# Fitting a two-helix minibinder to Csm2

The starting design is a 64-residue minibinder that lays two helices and an N-terminal loop against Csm2, a CRISPR system protein from Bacillaceae.

Target sequence: MSEKFGQIYSSKGKGSTVQTLDGNRYKVEKYDLLSRSLSNEETVYFTLVKKRGEFFATNVYSNYAKYFKEHVLILEKCDYDEFCNQTLKYAKRLKAGGVTTSMIRKVYDQINRAKSISEIKRLRPQFAYIAGRNPDKRVTELMHILDYLAKQADRQSDTYLENIKQFMEAVVAYLKFVGDKDD

Starting design: NFMDLSSKEQLKELEEMVEEYEKMLAESGDGDEDIENIIEYLKKMIKDLKEEIAEEEEEEEEEQ

The predicted pose of the binder on its target:
């Protein structure tokens, strides 16, 4: 089934729904990653799944995550100005969500020092650990993106490695630019 | 630091975290989607990490 998008609506203690532009509403069955990174009314992407005659939204994720999941591994083929614009917007989202460069510095340093995609894949437990310890912060979304990239990347690709490094370098640089405070 | 831990120590930390979340789920009721999503994600990573540890142990045995 093709991917769709809509606005997510959540109620405390209740499930979420996604509303498409044509006015259809779908209950969320499953999120692609932690739902706590999604704000009410934000644009999300999802797939439909049919259960017991009813359609549900599944694999729900943010518009920000969509861009990076689709472009980081092929960054050398992408419009670099658009990548920078998207990363600046993302840094503002991270800052608004309480993320500081200090929170992600060790992960960034380890990614920057990695010599192979295999070394990046070895960091996946760290991504999960950070996400699990910080469920109320937008850092969980960043760890989800990194985990996705690490999982999808071919172990043999020097290009994918460089692209992942450029992504993290840009995230950190723009996070500093938007005025986060180091701890 | 979690980053300085061995793979087996990292696995233990993640398993303990799942136990903590499962306890929170039981206290808040089984319908907390946010807690369920975290548990599912952590369990998936635990499974992957167990497989990597098993592969490393097989490679070390073959080299000996």
């Amino acid at each position: 089934m093709s991917e769709k998008f809509g606005q997510i609506y959540s109620s405390k203690g209740k499930g979420s729904t996604v509303q498409t532009l044509d006015g259809n509403r779908y209950k969320v069955e499953k999120y692609d990653l932690l739902s706590r990174s999604l704000s009410n009314e934000e644009t999300v992407y999802f797939t439909l799944v049919k259960k017991r005659g009813e359609f549900f939204a599944t694999n729900v994720y943010s518009n920000y995550a969509k861009y990076f999941k689709e472009h980081v591994l092929i960054l050398e083929k992408c419009d670099y100005d658009e990548f920078c614009n998207q990363t600046l917007k993302y840094a503002k989202r991270l800052k608004a969500g309480g993320v500081t460069t200090s929170m992600i510095r060790k992960v960034y340093d380890q990614i920057n020092r990695a010599k192979s995609i295999s070394e990046i894949k070895r960091l996946r437990p760290q991504f999960a650990y950070i996400a699990g310890r910080n469920p109320d912060k937008r850092v969980t979304e960043l760890m989800h993106i990194l985990d996705y990239l690490a999982k999808q990347a071919d172990r043999q690709s020097d290009t994918y490695l460089e692209n992942i490094k450029q992504f993290m370098e840009a995230v950190v640089a723009y996070l500093k630019f938007v005025g986060d405070k180091d701890d | 630091n979690f980053m300085d831990l061995s793979s087996k120590e990292q696995l233990k930390e993640l398993e303990e975290m799942v136990e903590e979340y499962e306890k929170m789920l039981a206290e808040s009721g089984d319908g907390d989607e946010d807690i369920e999503n975290i548990i599912e994600y952590l369990k998936k990573m635990i499974k992957d990490l167990k497989e990597e540890i098993a592969e490393e142990e097989e490679e070390e045995e073959e080299e000996q």

The binder's Phe2, Leu14, Met17, Tyr41, Leu42, Met45 and Leu49 cover a helical stretch of the target that presents Pro125, Ala128, Tyr129 and Gly132. Around this patch, acidic binder residues pair with the target's lysine and arginine side chains.

All structures and binding outcomes here are computational estimates, and none has been measured. Each mutant is built on, and compared with, the best design so far, called the working design. Mutated residues always belong to the binder, and the residues they touch to the target.

## Along the second helix

The first mutant changes glutamate 33 to lysine, glutamate 40 to alanine and tyrosine 41 to alanine. Glu33 only grazes the target, Glu40 forms a salt bridge with Lys30, and Tyr41 rests on Leu33 and Ala128. The predicted effect is strongly negative, so the starting design stays. The mutant cannot be placed reliably, perhaps because it loses a ring and a charge pair together.

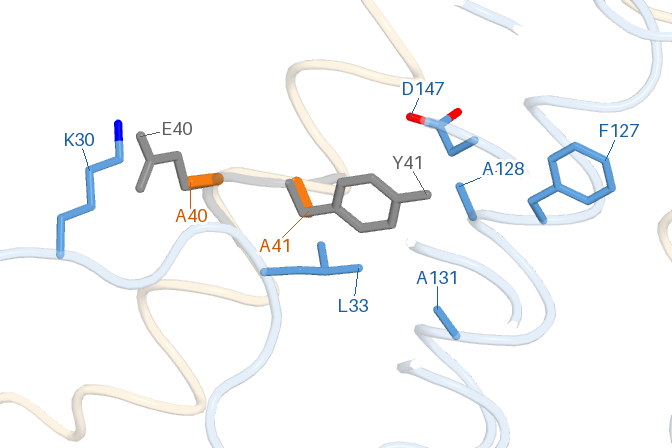
Tyrosine 41 and glutamate 40 to alanine, laid onto the earlier pose, with old side chains gray, new ones orange and target residues, including Lys30, Leu33 and Ala128, blue. Each close-up shows one of several predicted models, with close polar atoms joined by dashes; the text follows the consensus of the predictions, so the two can differ.

Next comes glutamate 52 to tryptophan, replacing a residue that just brushes Arg122 and Arg155. This mutant outperforms in silico and becomes the working design. Trp52 lies against Arg122 and Pro125, where its broad ring probably covers surface that glutamate leaves open.

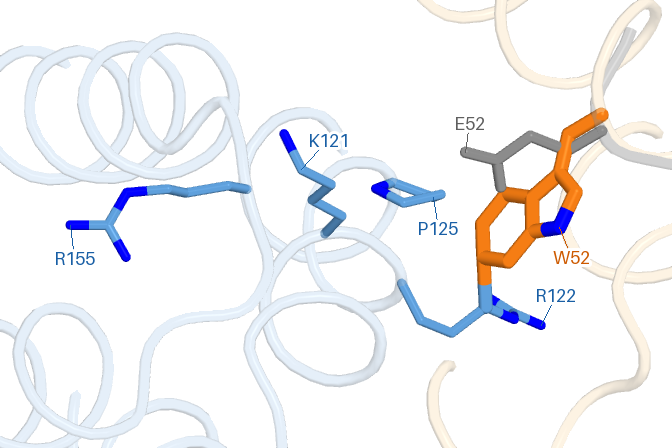
Glutamate 52 to tryptophan, beside target Arg122 and Pro125.

Glutamate 40 to alanine is now paired with tryptophan 52 to tyrosine. Glu40 pairs with Lys30, while Trp52 covers Arg122 and Pro125. The result is far inferior by the score and is dropped. Ala40 touches Tyr31 but cannot form a salt bridge, and Tyr52 keeps only Arg122. Either loss could contribute.

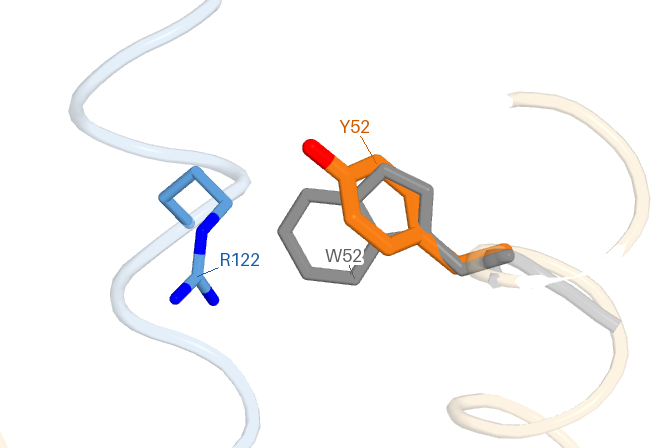
Tryptophan 52 to tyrosine at target Arg122, with the old binder laid onto the new pose.

## The N-terminal loop and the central patch

One mutant combines phenylalanine 2 to tryptophan with tyrosine 41 to phenylalanine. Phe2 nestles against Pro125, Gln126 and Tyr129, and Tyr41 now sits on Ala128 and Ala131. It is expected to be a weaker binder and is set aside. Trp2 keeps the same partners and Phe41 adds His144 and Asp147, so the contacts at these positions do not explain the decline.

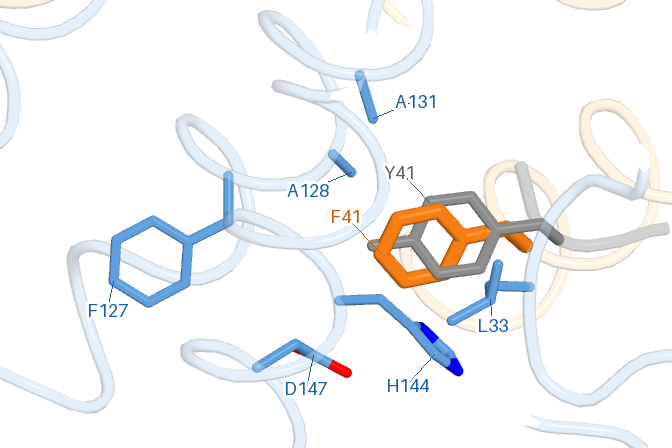
Tyrosine 41 to phenylalanine, near target Ala128, Ala131, His144 and Asp147.

Phenylalanine 2 to leucine, made alone, alters that same loop contact with Pro125, Gln126 and Tyr129. It underperforms badly in silico and is not kept. No dependable bound arrangement emerges. The design may, at this stage, rely on the ring's flat surface to seat its loop.

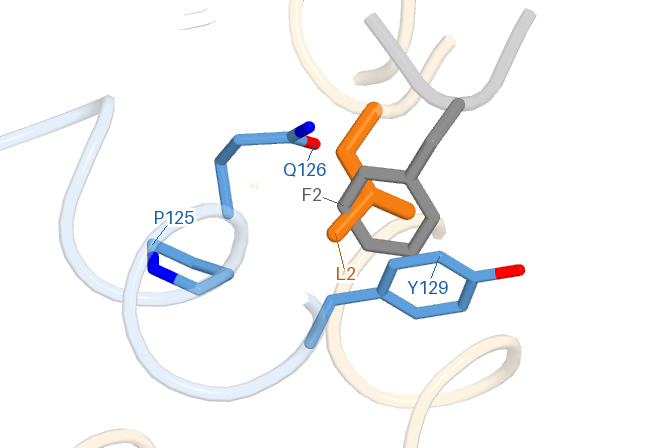
Phenylalanine 2 to leucine, with target Pro125, Gln126 and Tyr129.

Tyrosine 41 to phenylalanine returns, this time with methionine 45 to asparagine. Tyr41 touches Ala128 and Ala131, and Met45, one helical turn along, touches Arg124, Pro125 and Ala128. The predicted effect is positive, and both mutations join the working design. Phe41 again adds His144 and Asp147, Asn45 rests on Ala128, and the binder's Leu14 gains Pro125 and Ala128. Shedding a hydroxyl and shortening a neighbor may let the helices settle better, though neither mutation can be credited alone.

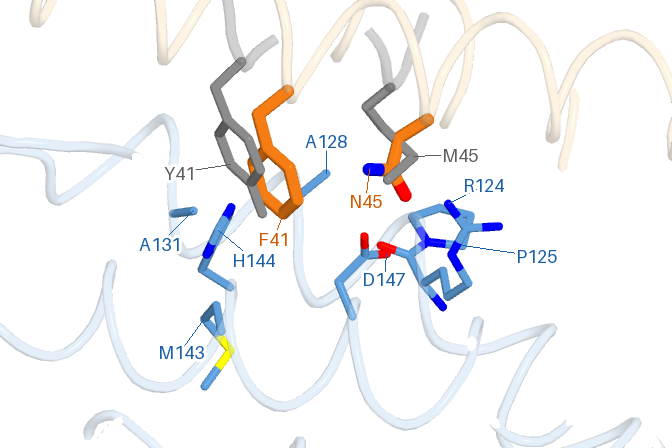
Tyrosine 41 to phenylalanine and methionine 45 to asparagine, around target Arg124, Ala128, His144 and Asp147.

## From target Gly132 to Arg122

The following mutant takes tyrosine 21 to asparagine and asparagine 45 to serine. Tyr21, on the first helix, leans on Gly132 and hydrogen-bonds to its backbone, while Asn45 contacts Ala128. By the score it is inferior, and the working design stands. Both new side chains scarcely reach those partners, suggesting that they leave gaps in this setting.

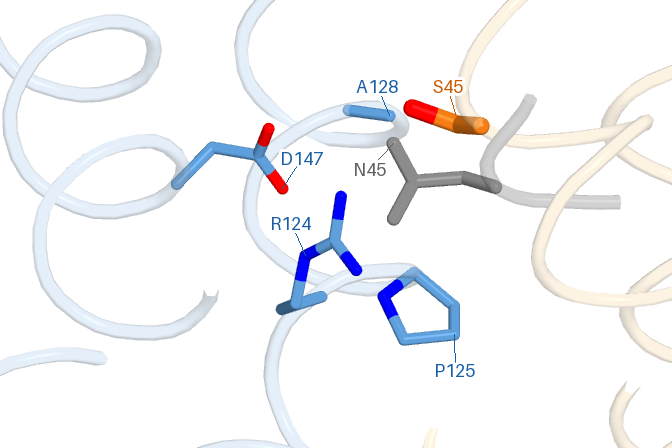
Asparagine 45 to serine, near target Arg124, Ala128 and Asp147.

Three mutations come together next: methionine 17 to valine, tyrosine 21 to asparagine and leucine 49 to phenylalanine. Met17 covers Tyr129, Gly132 and Arg133, Tyr21 bonds to Gly132, and Leu49 touches Pro125. This is expected to be a stronger binder, and all three are carried forward. Val17 retains methionine's partners, Asn21 now makes the backbone hydrogen bond, and Phe49 spans Pro125 and Arg122. The binder's Glu20 also regains a salt bridge with Arg133. Shorter side chains may fit well together over the glycine, or the added ring may supply the gain.

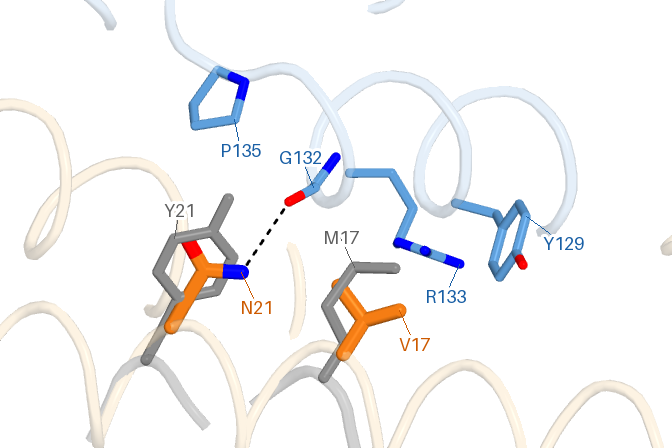
Methionine 17 to valine and tyrosine 21 to asparagine, facing target Tyr129, Gly132 and Arg133.

Asparagine 1 to aspartate and phenylalanine 49 to glutamate introduce two negative charges. Asn1 hydrogen-bonds to Lys106, and Phe49 lies over Arg122 and Pro125. The predicted effect is neutral, so neither is adopted. Asp1 forms a salt bridge with Lys106 and Glu49 with Arg122, but the binder's Ser7 and Gln10 lose their hydrogen bonds to that arginine. The gains and losses plausibly cancel.

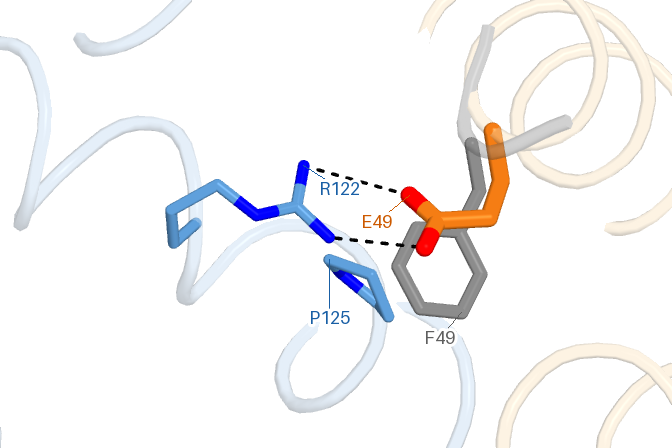
Phenylalanine 49 to glutamate, beside target Arg122 and Pro125.

## Around target Tyr129

Phenylalanine 2 to leucine reappears alongside valine 17 to leucine. Phe2 contacts Pro125, Gln126 and Tyr129, and Val17 contacts Tyr129, Gly132 and Arg133. The mutant performs about equally in silico, leaving the working design unchanged. Both leucines keep those partners. A ring at position 2 therefore seems dispensable here, whether because of Leu17 or the mutations adopted in between.

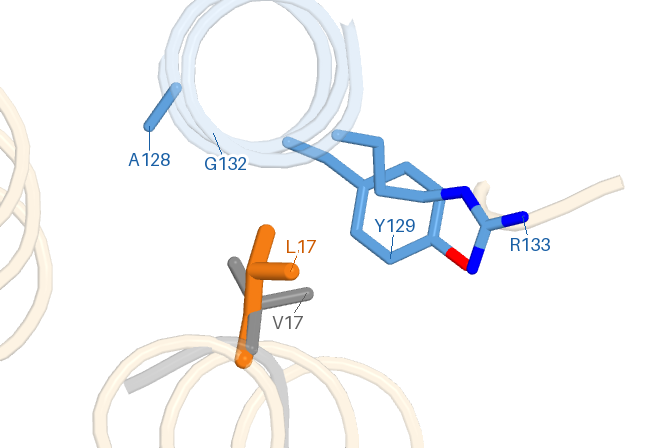
Valine 17 to leucine, against target Tyr129, Gly132 and Arg133.

Another mutant changes phenylalanine 2 to isoleucine and leucine 42 to phenylalanine. Phe2 occupies its site by Tyr129, and Leu42 faces Ala128 and Gly132. It is expected to be a much weaker binder and is discarded. Its position on the target is uncertain. A ring may crowd the close approach at position 42, or isoleucine's branched shape may suit the loop poorly.

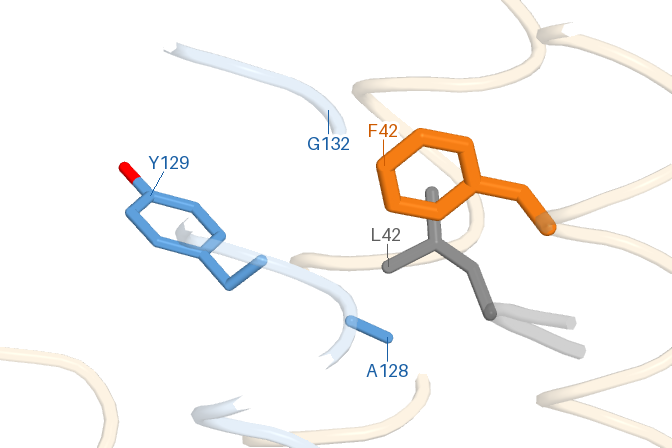
Leucine 42 to phenylalanine, with target Ala128, Tyr129 and Gly132.

## The charged rim and the target's loop

Glutamate 20 to tyrosine and aspartate 48 to leucine replace the salt-bridge partners of Arg133 and Arg124, respectively. The predicted effect is large and negative, and neither is retained. Tyr20 merely skims Gly132, while Leu48 touches Arg124 without balancing its charge. Lost charge pairing is a likely cause, though hydrogen bonds to target Lys106 and Arg122 also disappear.

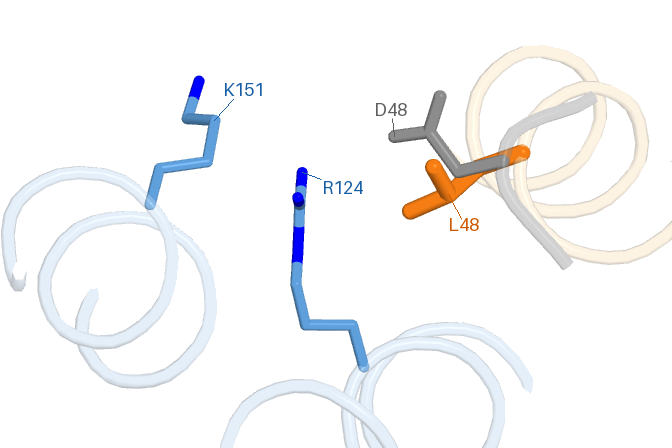
Aspartate 48 to leucine, near target Arg124 and Lys151.

Next are asparagine 37 to alanine and phenylalanine 41 to valine. Asn37 hydrogen-bonds to the target loop's backbone at Tyr31 and Leu33, and Phe41 contacts Ala128, Ala131, His144 and Asp147. Far inferior by the score, this mutant is left behind. Ala37 touches Tyr31 without those bonds, and Val41 meets only Leu33, apparently too short to fill the ring's place.

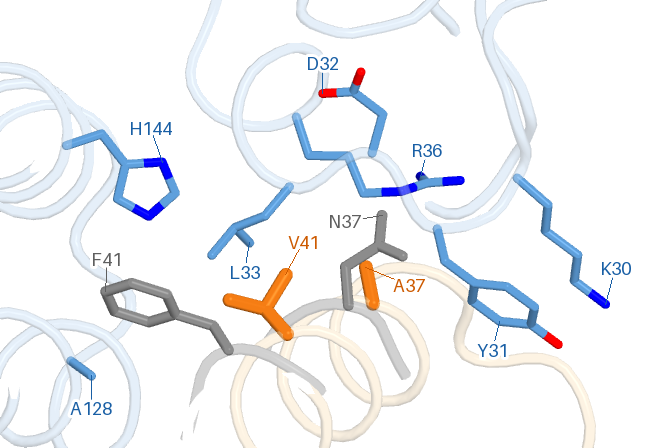
Phenylalanine 41 to valine and asparagine 37 to alanine, with target Tyr31, Leu33, Ala128 and His144.

Glutamate 33 to aspartate and aspartate 48 to glutamate change length while preserving charge. Glu33 now lies along Lys30 and Tyr31, bonding to the latter's backbone, and Asp48 pairs with Arg124. Predicted binding is about the same, so the working design holds. Asp33 has no consistent partner, while Glu48 bridges to both Arg124 and Lys151, which may compensate.

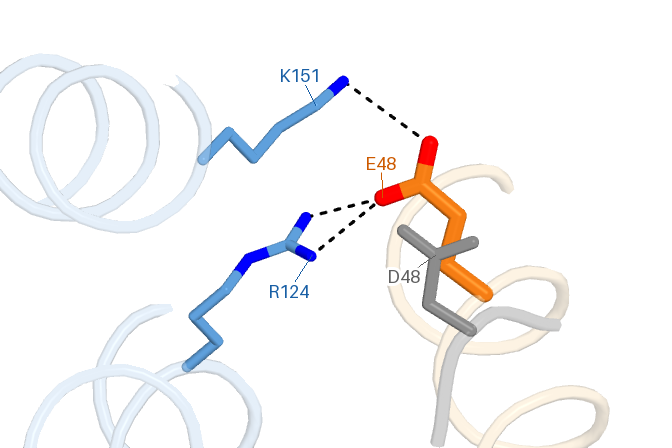
Aspartate 48 to glutamate, near target Arg124 and Lys151.

Asparagine 37 to alanine is also combined with phenylalanine 41 to tyrosine. As before, Asn37 holds the loop backbone and Phe41 reaches from Ala128 to Asp147. The mutant underperforms in silico and is not adopted. Ala37 again touches Tyr31, and Tyr41 rests on Leu33 and Ala128. The decline is smaller than with valine at position 41, suggesting that a ring there is useful.

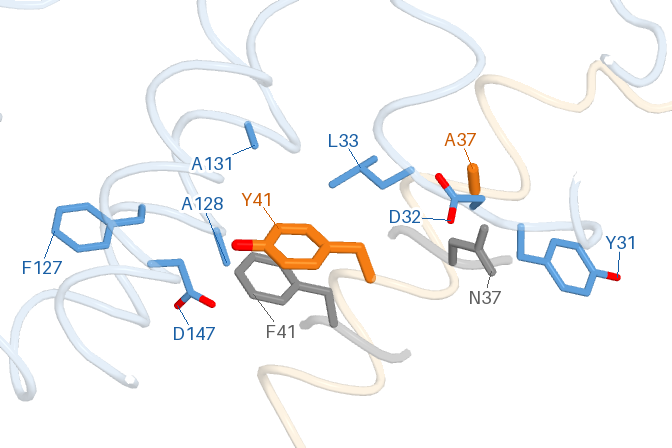
Phenylalanine 41 to tyrosine and asparagine 37 to alanine, with target Tyr31, Leu33, Ala128 and Asp147.

## The whole interface

The best design overall carries Val17, Asn21, Phe41, Asn45, Phe49 and Trp52. It is far superior to the start by the score, and its interface is predicted with confidence.

Final design: NFMDLSSKEQLKELEEVVEENEKMLAESGDGDEDIENIIEFLKKNIKDFKEWIAEEEEEEEEEQ

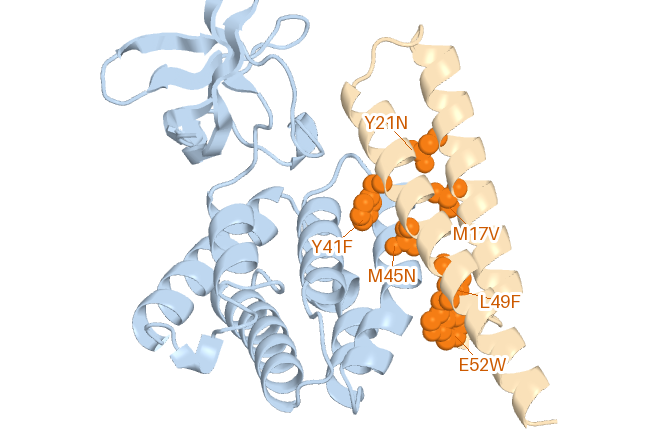
The final complex, with the target pale blue, the binder pale orange and side chains that differ from the start as orange spheres.

The predictions favor a nonpolar center that fits closely over target Pro125, Ala128, Tyr129 and Gly132. On the binder, that means phenylalanine at 41, leucines at 14 and 42, and an aliphatic residue at 17. Phenylalanine is the most dependable choice at 2, where tolerance of leucine depends on context. Large rings at 49 and 52 cover target Arg122, with the clearest evidence for Trp52.

Around that center, the predictions favor binder asparagines at 21, 37 and 45, which hydrogen-bond to the target's backbone, and acidic residues at 20, 40 and 48, with either acid apparently serving at 48. Changes to avoid include stripping those charges, alanine at 37, a small residue at 41 and a ring at 42, although each of these warnings comes from mutants with more than one mutation.